# Exploring a minibinder's interface with General stress protein 18

The target is General stress protein 18 from Synergistota.

Target sequence: MGKYNTAVDATYSPQSLMENLPSAVIIPGGWAPDKLRMSVEIVSLVAEMHRTRKVIASICHGGSVLVSAGILQGHQVTSFPSIKDDMQCAGAIWVDEPVVISDKLITSRKPSDLPFFTKAILEVLGKK

Starting minibinder: DEAEVLTEIIREYGGDPDFPGEPIDVRHFSDDSYRYLVPAEGRVVVIDVEAHGDVLRITRRELN

Structure prediction before any mutation:
Amino acid sequence: MGKYNTAVDATYSPQSLMENLPSAVIIPGGWAPDKLRMSVEIVSLVAEMHRTRKVIASICHGGSVLVSAGILQGHQVTSFPSIKDDMQCAGAIWVDEPVVISDKLITSRKPSDLPFFTKAILEVLGKK
Amino acid sequence: DEAEVLTEIIREYGGDPDFPGEPIDVRHFSDDSYRYLVPAEGRVVVIDVEAHGDVLRITRRELN
């Protein structure tokens, strides 16, 4: 019950995240992206994190949230192949690699790529 | 190592279709200190990872 956890308990919500941006957000795959991309709050958070050069990491179908946030123009990315066309239509350059780093944007294709994905996240966070 | 810990966090909490998902919030305090806030079934799991030499100190708690 440390003092360090009290501030997190008091302020955790999507709206409070906009007031105190994370160092990174990780957008999981599966069904979560279908719901996340419908949330104005989550999409706005991702766009604001991109604007302020925070780390955004997306794996598998998580790329559909990136499409909705409108942050993909000109970035090299990857994803689960089923959304390649969506990402390309949103202006991304899609490549078939286990992980792709474009500035502060980190993308991967599928669960077997997780070791590459997590290593890239920590490397980019450590570059300051 | 830290990347293996994060890999397991994502595997345990990522992509659950029955789970209203928010993104995993990562707080980077230093190269030796991270906090992950993970939405889980209407709760938030807070996982703190601190490196002390070759040893990682990992603590887990839930917010209601």
């Amino acid at each position: 019950m440390g003092k360090y956890n009290t501030a997190v308990d008091a302020t955790y919500s999507p709206q409070s995240l906009m007031e105190n941006l994370p160092s990174a957000v990780i957008i999981p795959g599966g069904w979560a992206p279908d719901k996340l991309r419908m949330s104005v709050e989550i999409v706005s958070l991702v766009a604001e994190m991109h604007r302020t050069r925070k780390v955004i990491a997306s794996i598998c179908h998580g790329g559909s949230v990136l499409v909705s946030a409108g942050i993909l123009q000109g970035h090299q990315v990857t994803s689960f192949p089923s959304i390649k066309d969506d990402m390309q239509c949103a202006g991304a350059i899609w490549v078939d690699e286990p992980v792709v780093i474009s500035d502060k944007l980190i993308t991967s294709r599928k669960p077997s790529d997780l070791p590459f994905f997590t290593k890239a996240i920590l490397e980019v966070l450590g570059k300051k | 190592d830290e990347a293996e810990v994060l890999t397991e966090i994502i595997r345990e909490y990522g992509g659950d279709p029955d789970f209203p998902g928010e993104p995993i919030d990562v707080r980077h305090f230093s190269d030796d200190s991270y906090r992950y806030l993970v939405p889980a079934e209407g709760r938030v799991v807070v996982i703190d990872v601190e490196a002390h030499g070759d040893v990682l100190r990992i603590t887990r708690r839930e917010l209601n």

Every structure here is a computed model of the target with its binder, and every outcome is a prediction from those models, not a measurement.

## The first strand and its surroundings

What happens when the binder takes V to L at position 26, R to S at position 27 and Y to F at position 34? This candidate scores far below the start, which remains the running best. Originally, binder V26 and R27 hydrogen-bond the first strand to target N20, L21, S23 and A24, while binder Y34 rests against target L122. The candidate cannot be placed reliably on the target, so the responsible substitution is unknown.

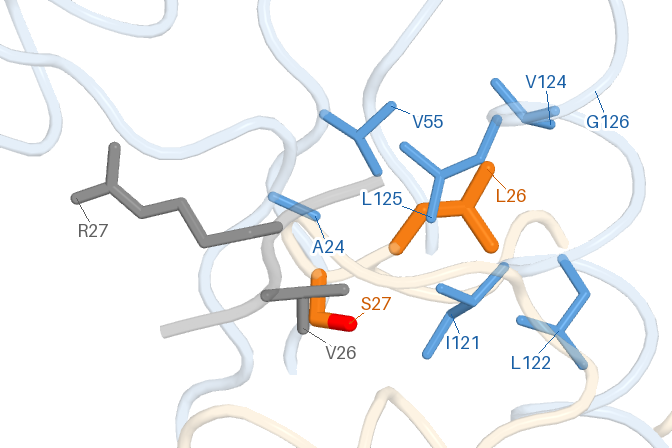
V to L at position 26 and R to S at position 27, overlaid on the earlier pose near target A24 and L125, with old side chains gray, new ones orange and target residues blue. Throughout, dashed lines are the polar contacts of just the one model drawn; some don't hold up in repeat predictions, and the text doesn't count them.

How about G to L at position 14, G to I at position 21 and D to W at position 48? The predicted loss is large. The original residues only graze the target, and the candidate has no dependable pose. Replacing glycines with bulky residues may crowd the interface or strain the backbone.

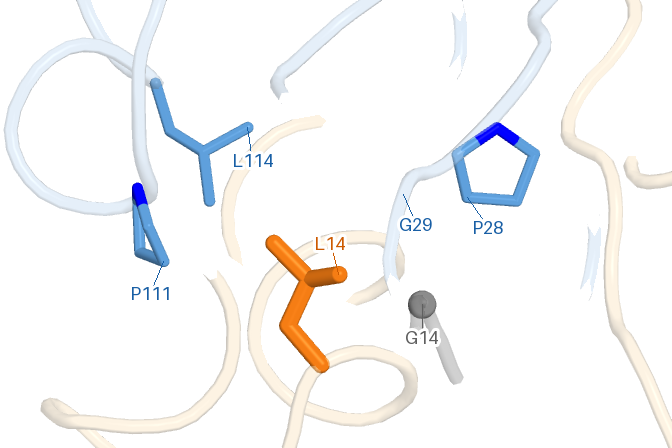
G to L at position 14, beside target P28, G29 and L114.

What do H to I at position 28 and V to Q at position 46 do? They are expected to hurt badly, and no trustworthy complex emerges. Binder V46 only skims target V8, but binder H28 hydrogen-bonds to the backbone of target L125. Isoleucine's side chain cannot make that bond, a plausible cause.

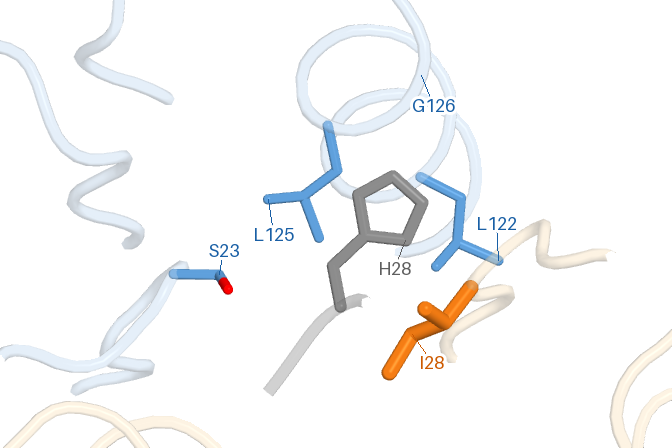
H to I at position 28, overlaid on the earlier pose near target S23 and L125.

How does the binder fare with D to E at position 25, R to E at position 27 and Y to I at position 36? It scores below the running best. Binder E25 reaches target L17, but binder E27 lacks the arginine's hydrogen bonds to target N20 and L21. Glutamate cannot donate to backbone carbonyls as arginine can, which may explain the drop. Binder position 36 has little contact to lose.

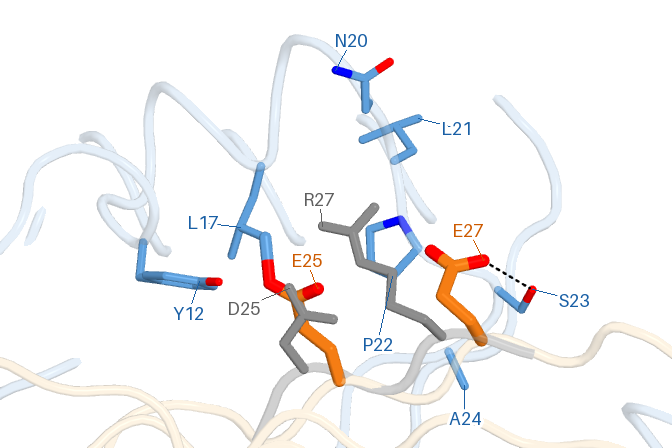
R to E at position 27 and D to E at position 25, near target L17, N20 and P22.

What does P to M at position 23 do alone? It is predicted to be beneficial and becomes the running best. At the start of the first strand, methionine keeps proline's contacts with target L36 and I42 and adds target V25 and I27. The extra packing may help, or the strand may simply benefit from shedding proline's rigid backbone.

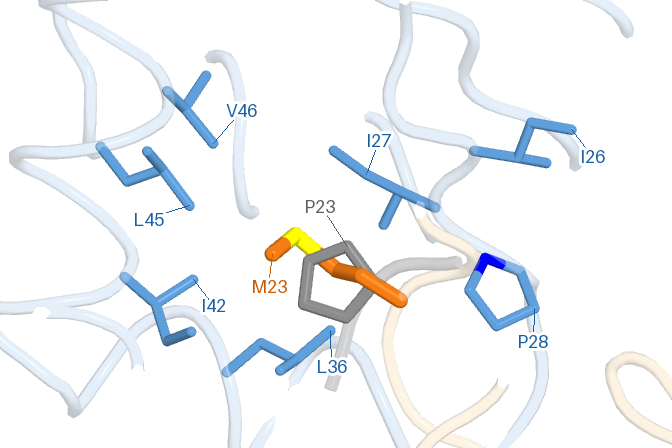
P to M at position 23, among target I27, L36 and I42.

Does V to I at position 26 matter? Yes, it is predicted to destabilize the complex. The residue keeps its backbone bonds and its packing against target A24 and I26, but binder I24 loses its packing on target I26. The extra methyl group may nudge a closely fitted strand.

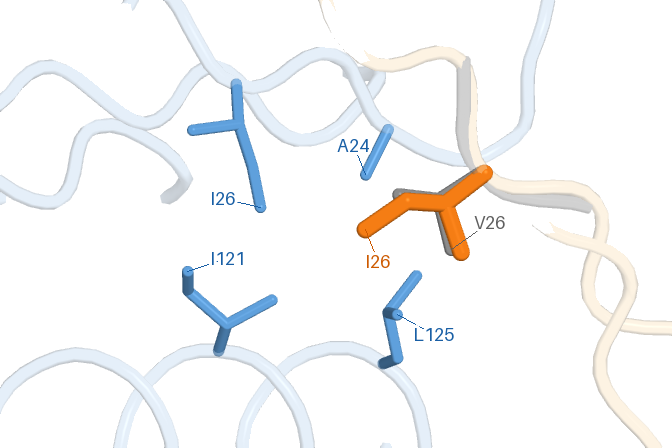
V to I at position 26, facing target A24, I26 and L125.

What comes of R to S at position 27, H to L at position 28 and L to A at position 37? The candidate falls far below the running best, with no reliable placement. It removes side chains that hydrogen-bond to target N20, L21 and L125, and trims the leucine lying against target Y12. Any of these could contribute.

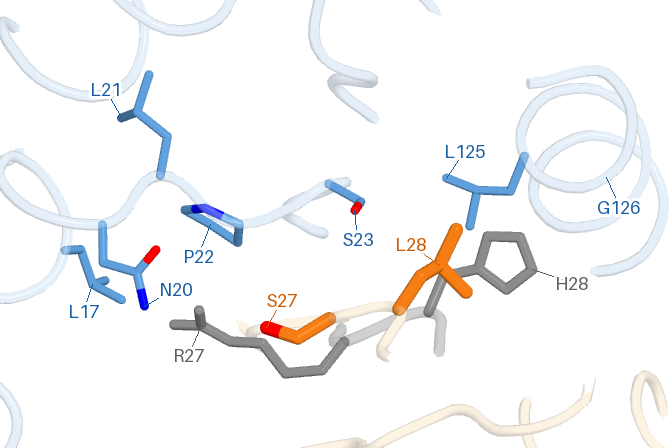
R to S at position 27 and H to L at position 28, near target N20, S23 and L125.

## Around target P22 and S23

What if the binder takes P to E at position 20 and D to F at position 25? This is a predicted gain, and both substitutions carry forward. Loop position 20 makes no lasting contact before or after. Position 25 gives up a hydrogen bond to target Y12 and now lies against target L17, P22, V25 and L45. An aromatic ring suits that nonpolar patch and is the likelier contributor, though it is not tested alone.

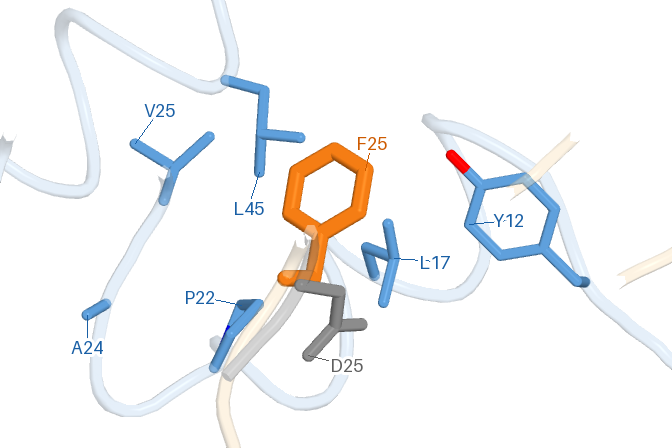
D to F at position 25, among target L17, P22, V25 and L45.

How do F to W at position 25 and R to W at position 57 compare? They are expected to hurt. Binder W25 keeps the phenylalanine's partners and adds target M49, while binder position 57 stays off the interface. The contacts do not explain the loss, a reminder that touching more residues need not mean a better fit.

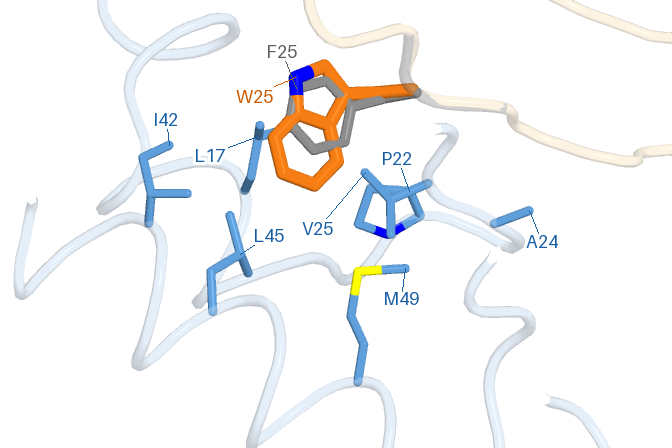
F to W at position 25, near target L17, L45 and M49.

What follows from G to L at position 14, V to Q at position 26 and H to Y at position 28? The combination is predicted to be strongly deleterious, and its pose is unresolved. Glutamine brings a polar amide to where valine meets target A24 and I26, which could be costly. Losing the histidine beside target L125, or crowding target P28 with leucine, could also matter.

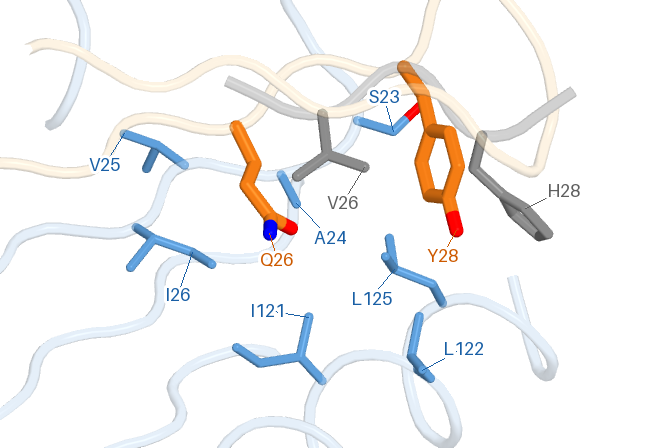
V to Q at position 26 and H to Y at position 28, near target A24, I26 and L125.

And H to Y at position 28 by itself? It scores far below the running best. Tyrosine keeps the backbone bond to target S23 but loses both the hydrogen bond and the packing with target L125, and binder V26 slips off target I26. A new salt bridge from binder E2 to target K127 does not compensate. Histidine's compact ring apparently puts a donor where tyrosine cannot.

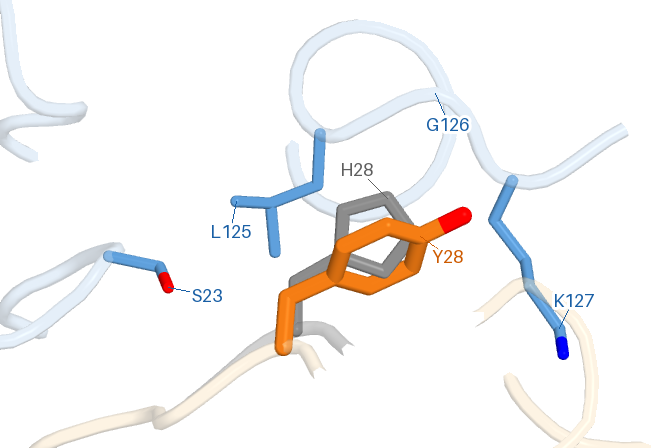
H to Y at position 28, beside target S23, L125 and K127.

What is the effect of F to R at position 25 with N to F at position 64? The pair is predicted to destabilize the complex greatly. Binder R25 retains only target P22 from the nonpolar patch, and the binder shifts. The terminal residue has little contact either way, so placing a charge on that patch seems the likelier problem.

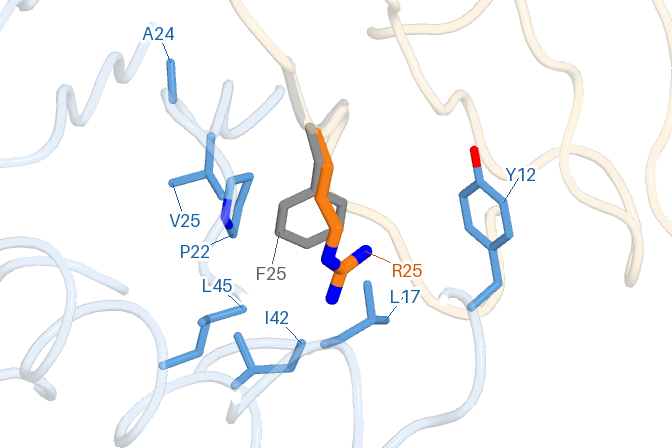
F to R at position 25, near target L17, P22 and L45.

Where do E to D at position 2, F to H at position 25 and H to N at position 52 leave the design? It scores below the running best. Binder D2 gains a salt bridge to target K127 and binder N52 makes no lasting contact, while binder H25 holds only target L17. A smaller, more polar ring probably covers the patch poorly.

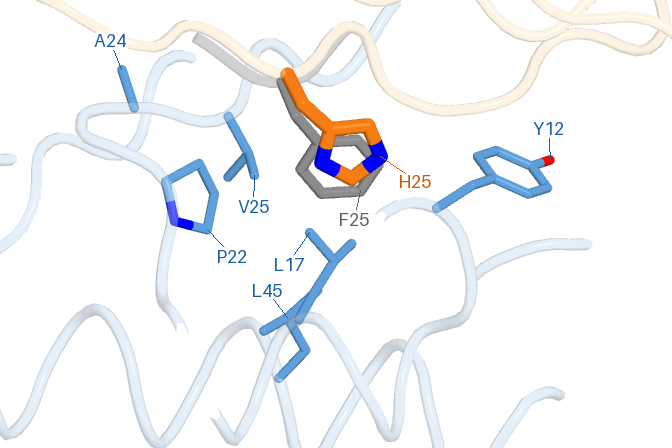
F to H at position 25, near target L17, V25 and L45.

What about E to M at position 2 and I to V at position 24? They are predicted to be neutral and are not kept. Binder position 2 still just brushes target L122. Binder V24 preserves the backbone bond and packing with target I26, suggesting that either branched side chain serves.

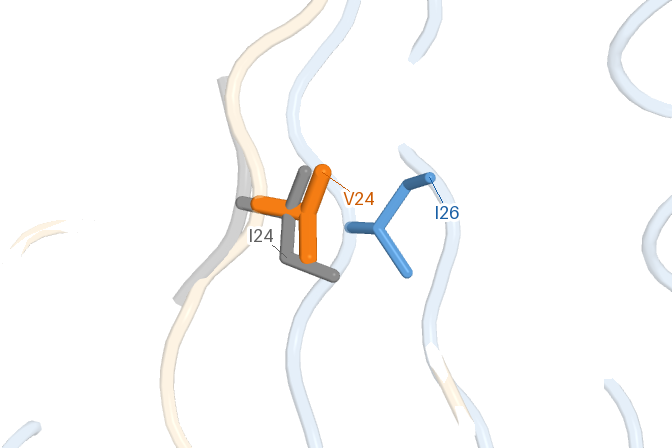
I to V at position 24, against target I26.

How does the design respond to R to F at position 27 and P to A at position 39? It takes a large predicted loss, with no credible pose. Binder P39 has no persistent contact, so suspicion falls on the arginine, whose hydrogen bonds to the backbone of target N20 and L21 a phenyl ring cannot replace.

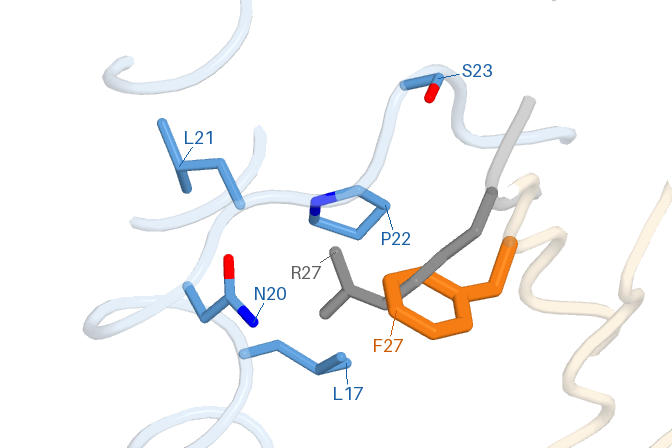
R to F at position 27, overlaid on the earlier pose near target N20, L21 and P22.

## The loop, the second strand and the helix

What do E to F at position 22 and P to M at position 39 bring? They are predicted to stabilize the complex and join the running best. In the binder's loop, F22 settles against target P28, which glutamate only grazed. On the second strand, binder M39 reaches target Y12, S13 and L17. Either or both may help by burying more surface, even though binder L6 and I10 lose some packing.

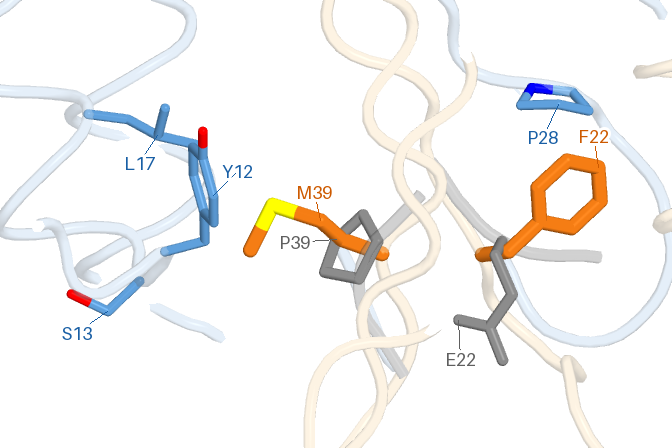
P to M at position 39 and E to F at position 22, with target Y12, S13, L17 and P28.

Do G to L at position 21 and D to H at position 31 make a difference? The candidate scores about level with the running best, which stays. Binder L21 takes over target P28 as binder F22 moves to target A32 and L36, but binder M39 leaves target S13 and L17. These trades may cancel, and binder H31 adds no lasting contact.

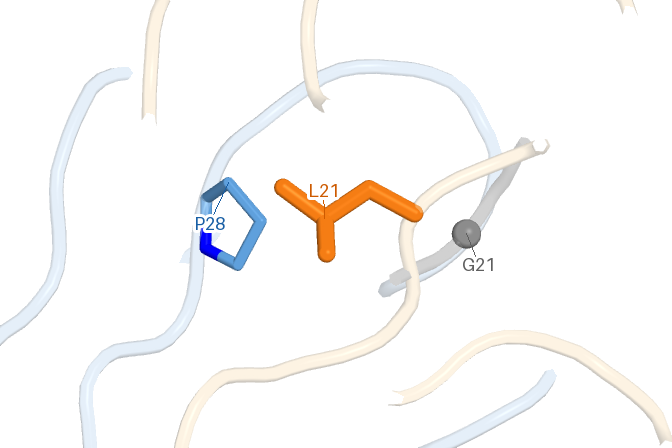
G to L at position 21 beside target P28, with the old binder overlaid on the new pose.

What happens with G to E at position 14, M to S at position 23 and L to I at position 37? Together they are expected to help, giving a new running best. Binder E14 only skims the target, binder I37 stays on target Y12, and binder S23 keeps just target L36. Elsewhere, binder E20 forms a salt bridge with target K35 and binder F25 reaches target M49, so the benefit may be indirect. No substitution can be credited alone, but methionine's bulk appears dispensable.

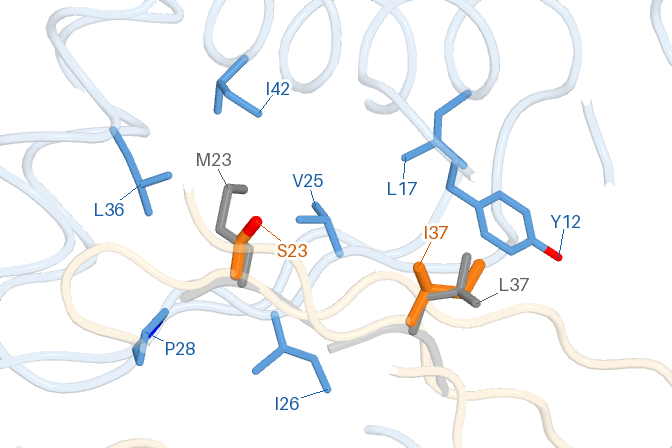
M to S at position 23 and L to I at position 37, near target Y12, L36 and I42.

How do A to Q at position 3, L to S at position 6 and N to S at position 64 fare? They score far below the running best. On the binder's helix, Q3 hydrogen-bonds to target P115 instead of T118, and binder S6 loses the leucine's contact with target I26. The pose shifts, perhaps because the helix no longer seats well. Binder position 64 has little contact either way.

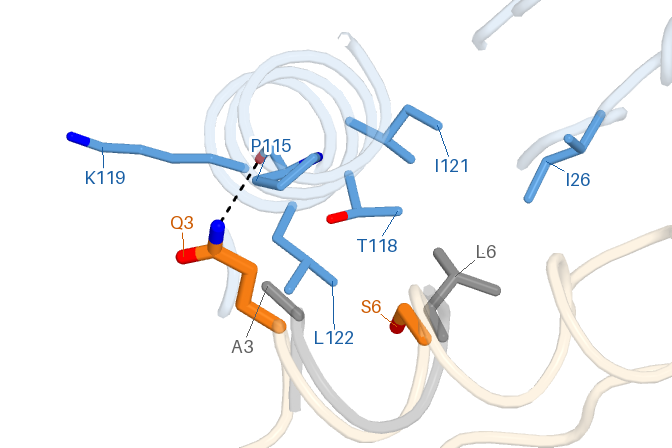
A to Q at position 3 and L to S at position 6, near target I26, P115 and T118.

## The whole interface

The best design scores far above the start and has a confidently modeled interface. It carries the new binder residues E14, E20, F22, S23, F25, I37 and M39.

Its sequence: DEAEVLTEIIREYEGDPDFEGFSIFVRHFSDDSYRYIVMAEGRVVVIDVEAHGDVLRITRRELN

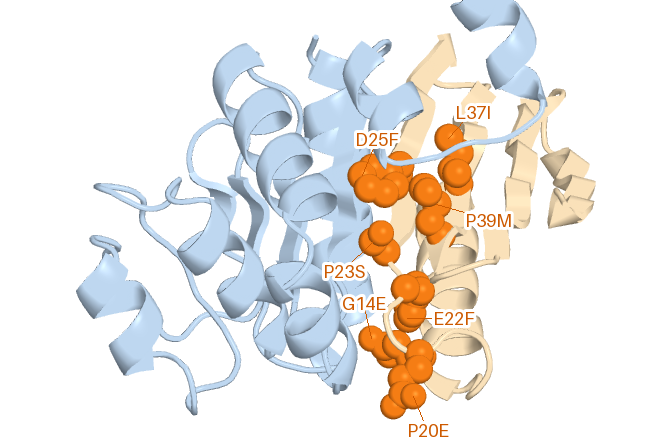
The final complex, with the target pale blue, the binder pale orange and side chains that differ from the start as orange spheres.

The predictions favor a binder whose first strand pairs, backbone to backbone, with target S23, A24 and I26. Along it they prefer isoleucine or valine at position 24, phenylalanine at 25 for the nonpolar patch around target V25 and L45, and compact valine at 26. They also favor side chains that hydrogen-bond to the target's backbone: histidine at 28 and, on the evidence of combined substitutions only, arginine at 27.

Around that strand, the favored design sets a largely nonpolar helix face, binder A3, L6, T7 and I10, against the region of target L114 and T118. Hydrophobic binder I37 and M39 cover target Y12, aromatic binder F22 meets target P28, and acidic binder E20 pairs with target K35. Binder position 23 accepts methionine or serine, and methionine outscores proline there.

The predictions argue against charged or polar residues at binder position 25, anything larger than valine at 26, and replacing binder R27 or H28. Tryptophan at 25 and serine at 6 also warrant caution, though neither is tested alone.